# Minibinder against an alphaproteobacterial HIT domain-containing protein

The target is a HIT domain-containing protein from Alphaproteobacteria.

Target sequence: MYDDNNIFAKIIRSEIPCDKIYEDDDVLFFYDINPVAKVHVLGIPKIKCANFEDFIEQTNEQTIINFFNKILDVVKKLGLKESGYRLITNSGTNGGQEVFHYHVHIIGGEPLGSKIN

Starting binder sequence: SRGMSAEEALRYAERYLKQIEERFIRRLEEGDDEAEDFEWFRERLRAVVEFVRNIAENGTASLSYQ

Modelled complex:
Amino acid sequence: MYDDNNIFAKIIRSEIPCDKIYEDDDVLFFYDINPVAKVHVLGIPKIKCANFEDFIEQTNEQTIINFFNKILDVVKKLGLKESGYRLITNSGTNGGQEVFHYHVHIIGGEPLGSKIN
Amino acid sequence: SRGMSAEEALRYAERYLKQIEERFIRRLEEGDDEAEDFEWFRERLRAVVEFVRNIAENGTASLSYQ
């Protein structure tokens, strides 16, 4: 069940401020408030979906395609294309998901290591 | 989560303020339009002031950012 009071839902409604990179009617990209690398950005669709599964199953094809194209646009805007970056999405407790609104981390700007944790 | 506690919201506001201050300094160093950079910063400062004011007046519930 999607919880309308999660922090990303509040950010989308402008109840909590965030440092925006890009926003349109469908998506929002902003800097993570607790970055783990020199570049740490979150990309979120505005549709109410808790995780990757819900996003894929509940969203039309054009919205899905647009979201991933915008991820690439943001990667390019951040200067990460040549140096490299990591896209991470966590799903569920074992995946380490803490905010149950589907989001993708865009992480880079420095070497990140060869594996997770 | 039913929402942010007042303490959590204030910690977020503090981190957000530090984040925009760092970006403001970078913009001033790299940009050539100080008036635009000050307006960018002022808009973000206004947002955090309103966020903090809403915490103080209304507790943790249903905060609105305009």

All structures and binding outcomes here are computed predictions, and none comes from an assay.

## Mutant 1: M4W + Y12E

The binder's Met4, in the N-terminal loop, rests against target Ile7 and Ile16. Its Tyr12, on helix 1, lies against target Ile7, Ile16, Pro17 and Ile33 and hydrogen-bonds to the Pro17 backbone.

Predicted binding is sharply reduced relative to the starting design, which remains the parent. The mutant cannot be placed reliably on the target. A charged glutamate probably suits this hydrophobic patch poorly, though the bulky Trp4 may contribute.

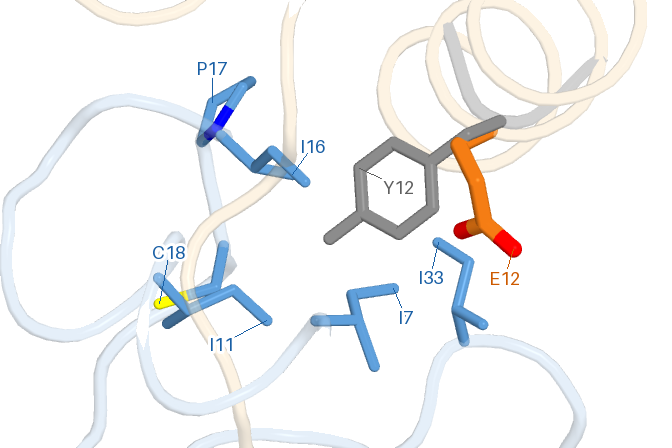
Y12E near target Ile7, Ile16, Pro17 and Ile33, with the old side chain gray, the new one orange and target residues blue. These views use one predicted model apiece and draw its polar contacts as dashes; the text follows the consensus of the predictions, so the two can differ.

## Mutant 2: Y16R + R23A + Y65F

On binder helix 1, Tyr16 covers target Pro17, Cys18 and Asp19, while Arg23 forms a salt bridge with target Asp19 and leans on target Tyr31. Tyr65, in the binder's C-terminal loop, grazes target Glu15.

The calculation strongly disfavors this mutant and finds no dependable binding mode. Losing an aromatic ring and a salt bridge together is a plausible cause.

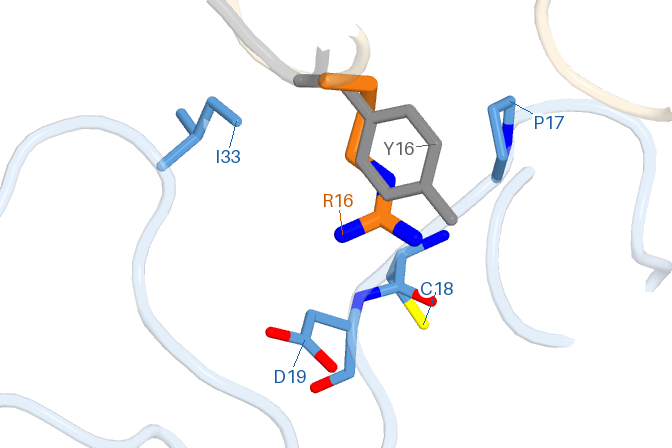
Y16R beside target Pro17, Cys18, Asp19 and Ile33.

## Mutant 3: E14A + L63V

Neither Glu14 on binder helix 1 nor Leu63 in the C-terminal loop touches the target consistently.

Predicted binding is essentially unchanged, so the parent is kept. Ala14 and Val63 also stay clear of the target, which likely explains the tolerance.

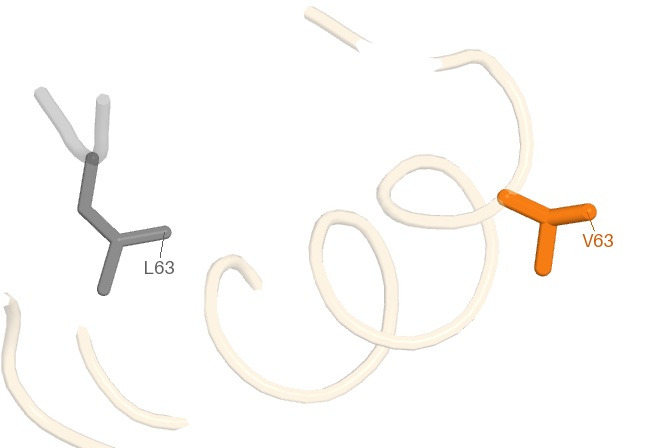
L63V, with no target residue near enough to draw.

## Mutant 4: G3L + Y12W + R15N + L63E

Binder Gly3 brushes target Lys10, Tyr12 fills the patch around target Ile16 and Pro17, and Leu63 has no regular partner. Arg15, on helix 1, lies along target Ile33 and hydrogen-bonds to target Asn34.

The modelled interface deteriorates severely, leaving the binder's position uncertain. Tryptophan is aromatic but may not reproduce tyrosine's fit and hydrogen bond, and asparagine has less reach than arginine. The four effects cannot be separated.

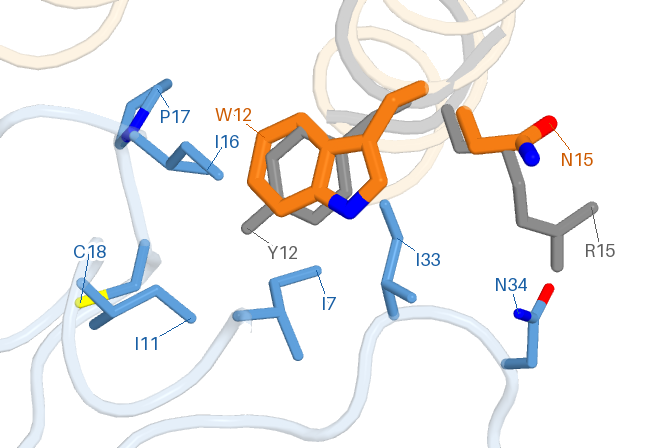
Y12W and R15N near target Ile16, Pro17, Ile33 and Asn34.

## Mutant 5: S1R + M4L + L63A

Binder Ser1 lightly touches target Asp3 and Asn5, Met4 meets target Ile7 and Ile16, and Leu63 is off the interface.

By the score, the mutant is about level with the parent, which stays. Arg1 only skims target Asn5, and Ala63 finds no partner. Leu4 keeps target Ile16 but loses Ile7, suggesting that the latter contact is dispensable.

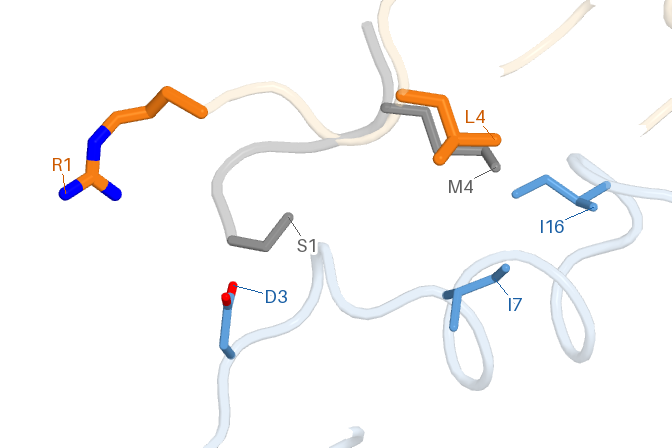
M4L and S1R near target Asp3, Ile7 and Ile16.

## Mutant 6: M4I + Y16W + L63N

Binder Met4 sits against target Ile7 and Ile16, Tyr16 spans target Pro17 to Asp19, and Leu63 makes no lasting contact.

These mutations are predicted to diminish binding greatly, and no trustworthy complex emerges. Positions 4 and 63 have tolerated other changes, so suspicion falls on Trp16, which may be too large for its site. An effect of the branched Ile4 is not excluded.

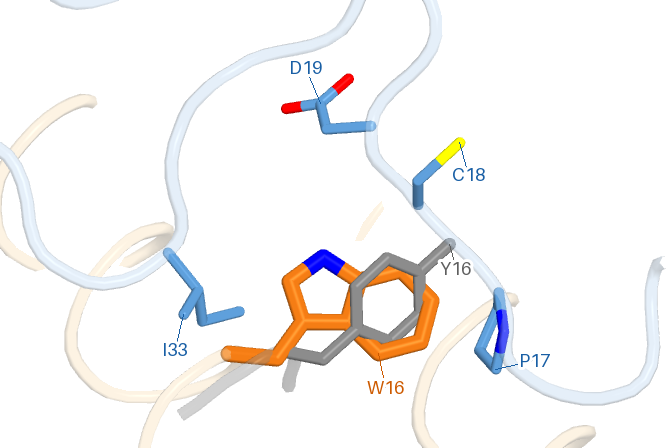
Y16W beside target Pro17, Cys18, Asp19 and Ile33.

## Mutant 7: Y12F + Y16I + A47V + Y65I

The binder's Tyr12 and Tyr16 both press against target Pro17. Ala47, on helix 2, just reaches that proline, and Tyr65 grazes target Glu15.

The mutant is far inferior by the score and has no well-defined placement. Phe12 lacks the hydroxyl needed for the hydrogen bond to the target backbone, and Ile16 in the binder lacks a flat ring. Either loss could loosen the hold on the proline.

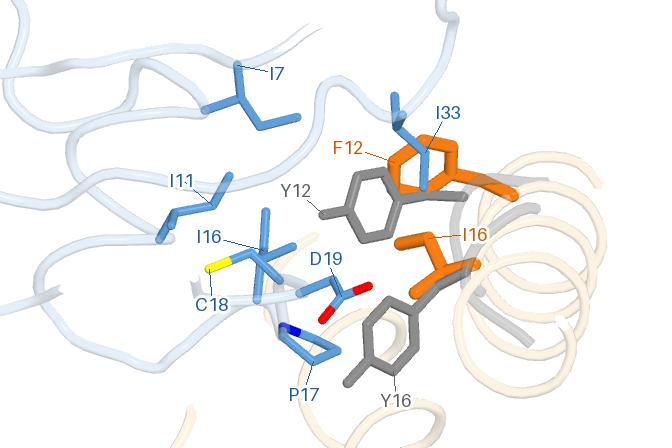
Y12F and Y16I near target Ile16, Pro17, Cys18 and Asp19.

## Mutant 8: V48L + L63V

Val48 on binder helix 2 and Leu63 in the C-terminal loop both lack stable contacts with the target.

The calculation favors the pair, and this mutant becomes the parent. Neither new side chain engages the target, but binder Arg44 gains a hydrogen bond to the backbone of target Lys20, while Tyr16 loses touch with target Asp19. Since L63V was part of the neutral mutant 3, Leu48 is the likelier contributor, perhaps by adjusting how the helices fit together.

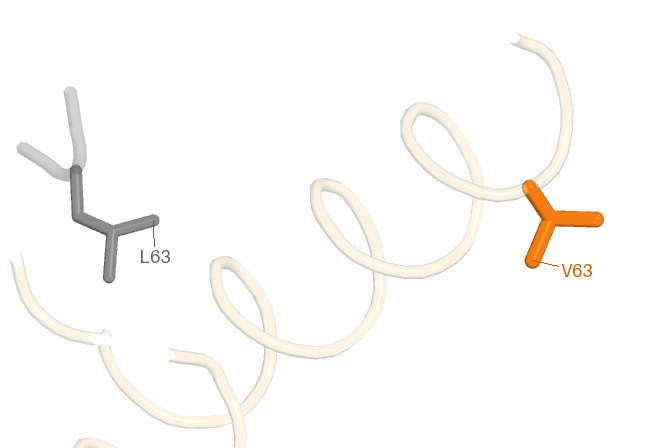
L63V, with no target residue within drawing range.

## Mutant 9: Y16I + F51V

Binder Tyr16 now lies against target Pro17 and Cys18. Phe51, on helix 2, covers target Ile16 and Pro17.

Predicted binding falls far below the parent's, with no reliable docked arrangement. Aromatic rings stack well against proline, and two shorter, branched side chains probably leave it poorly covered.

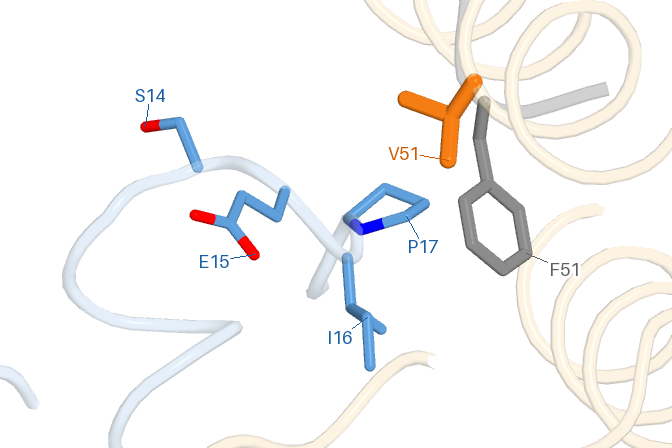
F51V near target Glu15, Ile16 and Pro17.

## Mutant 10: Y12N + A47E

Binder Tyr12 contacts the target's isoleucine patch and bonds to the backbone of target Pro17, a residue that binder Ala47 touches only lightly.

This combination is heavily disfavored by the calculation, and its pose is unresolved. Asparagine can form hydrogen bonds but is probably too short and polar to stand in for tyrosine. Glu47 may also bring an unwelcome charge near the proline.

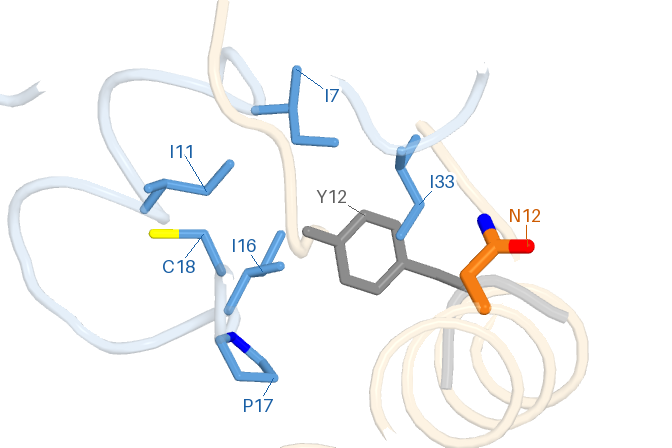
Y12N near target Ile7, Ile16, Pro17 and Ile33.

## Mutant 11: R2Y + F51L

Arg2, in the binder's N-terminal loop, skims target Asn5, and Phe51 rests on target Ile16 and Pro17.

Predicted binding is reduced, so the parent stands. Tyr2 only brushes target Asp3 and Asn5, and Leu51 holds target Pro17 but loses Ile16. Binder Ala47 settles against the proline, but Tyr12 no longer packs there and Arg44 loses its bond to target Lys20. Leucine seems to fill the space less well than phenylalanine, although it is not tested alone.

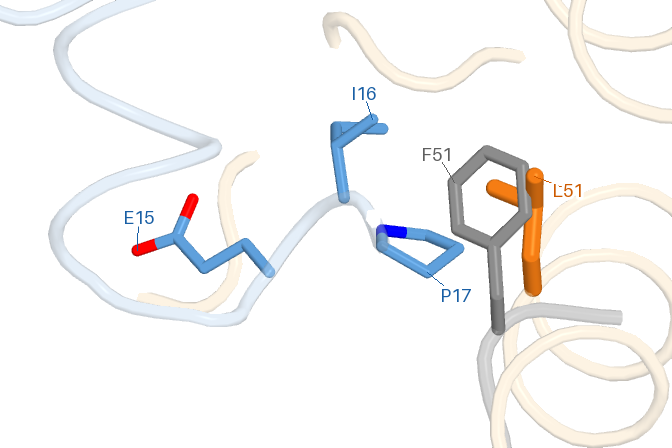
F51L near target Glu15, Ile16 and Pro17.

## Mutant 12: R44E + F51V

On binder helix 2, Arg44 forms a salt bridge with target Asp19 and hydrogen-bonds to the backbone of target Lys20. Phe51 covers target Ile16 and Pro17.

The modelled interface deteriorates drastically, and no convincing complex remains. Glu44 would be expected to repel the aspartate, while Val51 probably leaves a gap in the hydrophobic core of the interface.

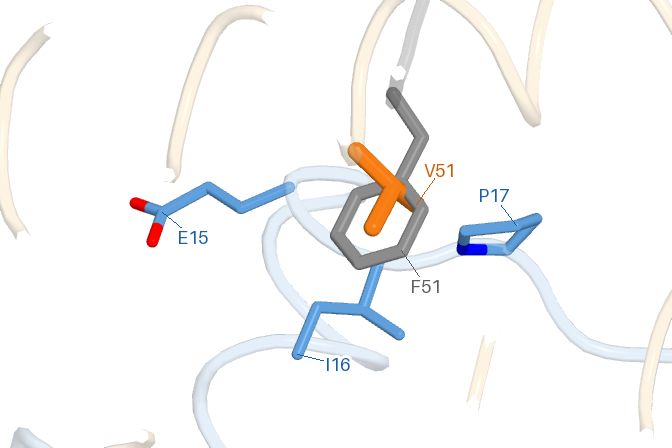
F51V alongside target Glu15, Ile16 and Pro17.

## Mutant 13: Y12M + R15Q + R44H + A47F

Binder Tyr12 sits in the hydrophobic patch, Arg15 meets target Ile33 and Asn34, Arg44 engages target Asp19 and Lys20, and Ala47 borders target Pro17.

By the score, this mutant is much inferior, and its placement is unreliable. Methionine offers neither ring nor hydroxyl, histidine is a weak substitute in a salt bridge, and Phe47 may crowd the proline. No single mutation can be blamed.

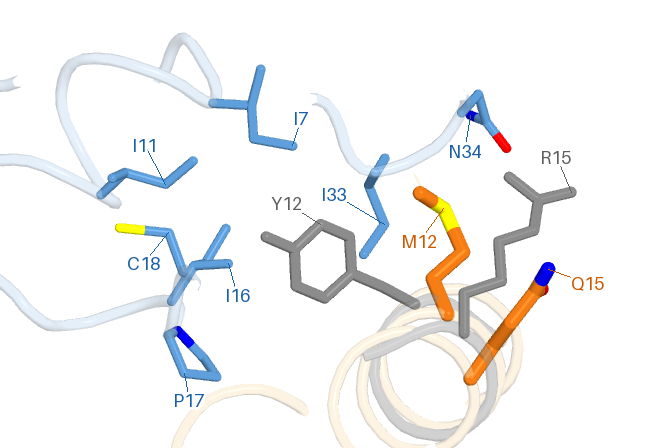
Y12M and R15Q near target Ile16, Pro17, Ile33 and Asn34.

## Mutant 14: R2L + Y12E

Binder Arg2 has only a glancing contact with target Asn5, whereas Tyr12 lies against target Ile7, Ile16, Pro17 and Ile33.

A steep loss of binding is predicted, without a credible pose. Y12E has now given this result with two different companions, strengthening the inference that the patch disfavors a carboxylate.

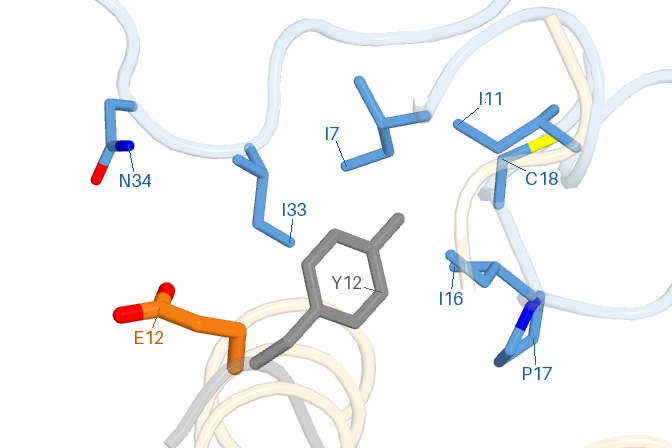
Y12E near target Ile7, Ile16, Pro17 and Ile33.

## Mutant 15: R2Y + Y12F + R23W + W40R

Binder Arg2 skims target Asn5, Tyr12 bonds to the backbone of target Pro17, and Trp40 on helix 2 grazes target Asp19. Arg23 pairs with that aspartate and both lies against and hydrogen-bonds to target Tyr31.

Predicted binding is greatly reduced, and the binder finds no definite position. The Tyr12 hydroxyl and the Arg23 charge disappear together, and Arg40 apparently cannot compensate.

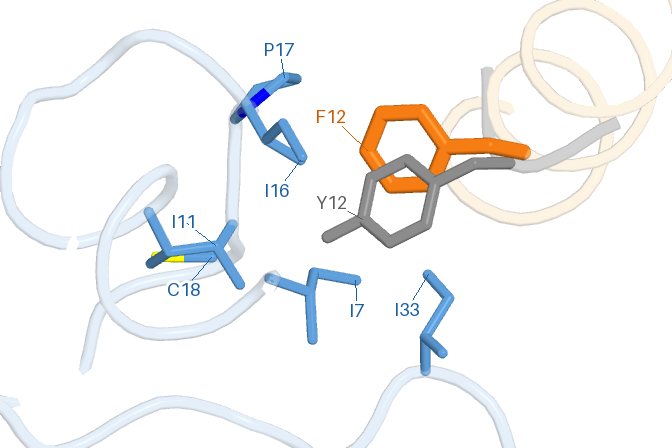
Y12F near target Ile7, Ile16, Pro17 and Ile33.

## Mutant 16: L10Y + W40I + S62P

Leu10 on binder helix 1 and Ser62 in the C-terminal loop have no persistent target contacts. Trp40 just reaches target Asp19.

The set is predicted to boost binding and is carried forward as the parent. None of the new residues touches the target consistently, and binder Met4 loses target Ile7, so the contacts do not explain the gain. Better internal packing or a stiffer loop from Pro62 are possibilities.

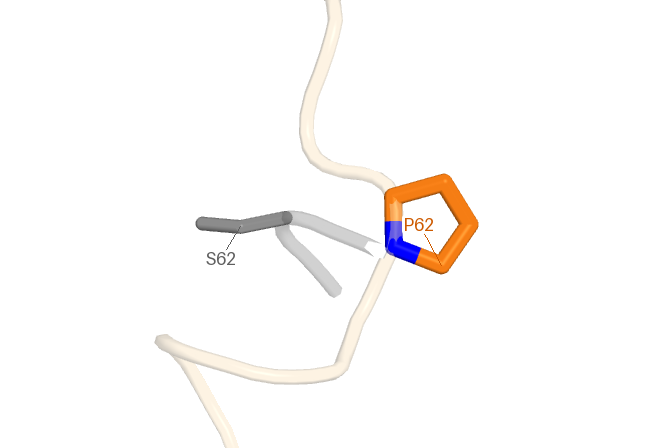
S62P, with no target residue close enough to show.

## Mutant 17: E14A + E39A + T60G + A61V

Binder Glu14 on helix 1, Glu39 on helix 2, and Thr60 and Ala61 in the C-terminal loop are all without regular target partners.

The modelled interface improves, making this mutant the parent. Of the new residues, only Val61 meets the target, lying against Lys10. Binder Val63 now rests on target Asn5, the backbone of binder Ser64 hydrogen-bonds to that asparagine, and binder Ser1 bonds to target Asp3. A flexible Gly60 and a larger Val61 may help the tail settle onto the target, though the credit belongs to the set.

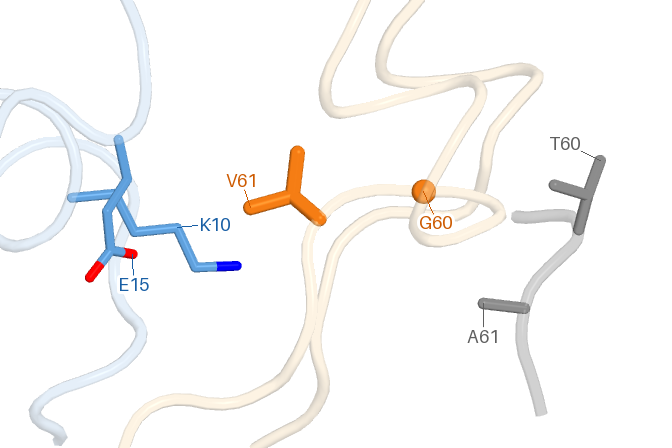
A61V and T60G near target Lys10 and Glu15.

## Mutant 18: R2A + R15A + I20F + S64R

Binder Arg2 brushes target Asn5 and Lys10. On helix 1, Arg15 lies against target Ile33 and Ile20 against target Asp19. Ser64 hydrogen-bonds through its backbone to target Asn5.

The calculation strongly disfavors the mutant, and the parent is retained. Ala2 still grazes target Lys10, and Ala15, Phe20 and Arg64 keep their predecessors' contacts, but Arg64 also presses against the like-charged target Arg13. Binder Tyr16 gains target Ile33, while Gln19 picks up target Pro35 and loses its bond to the backbone of target Asp32. Charge repulsion and a shift along helix 1 are both plausible causes.

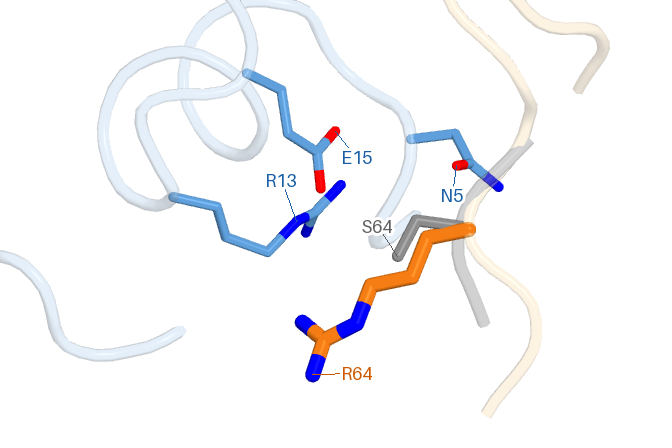
S64R near target Asn5, Arg13 and Glu15.

## Final design

Mutant 17 is the best design overall, with a confidently modelled interface and predicted binding far better than the start's. It carries L10Y + E14A + E39A + W40I + V48L + T60G + A61V + S62P + L63V.

Final binder sequence: SRGMSAEEAYRYAARYLKQIEERFIRRLEEGDDEAEDFAIFRERLRALVEFVRNIAENGGVPVSYQ

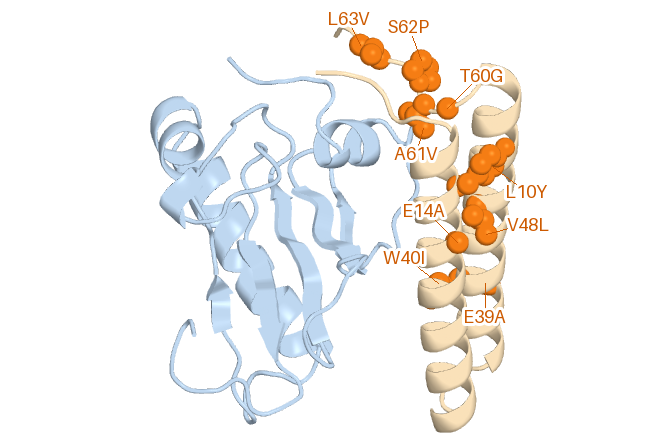
The final complex, with the target pale blue, the binder pale orange and side chains that differ from the start as orange spheres.

## What the predictions favor

The predictions favor aromatic residues around target Ile16 and Pro17. Binder Tyr12 supplies a ring for the hydrophobic patch and a hydrogen bond to the target backbone, Tyr16 covers target Pro17 and Cys18, and Phe51 covers target Ile16 and Pro17. Every mutant altering one of these three is disfavored, even with another aromatic, although each also carries other mutations.

Target Asp19 appears to call for long, positive side chains, provided by binder Arg23 and Arg44. Binder Gln19 adds hydrogen bonds to the backbone of target Tyr31 and Asp32, while Met4, Arg15 and Ile20 lie against target Ile16, Ile33 and Asp19, respectively. At the edge, the calculation favors a tail with small hydrophobic residues, Val61 and Val63, against target Lys10 and Asn5.

The changes to avoid, by these predictions, are charged or short polar residues at binder position 12, smaller side chains at 51, acid near target Asp19 and probably positive charge near target Arg13. The predicted gains all come from mutating residues with little or no target contact while leaving the central ones intact.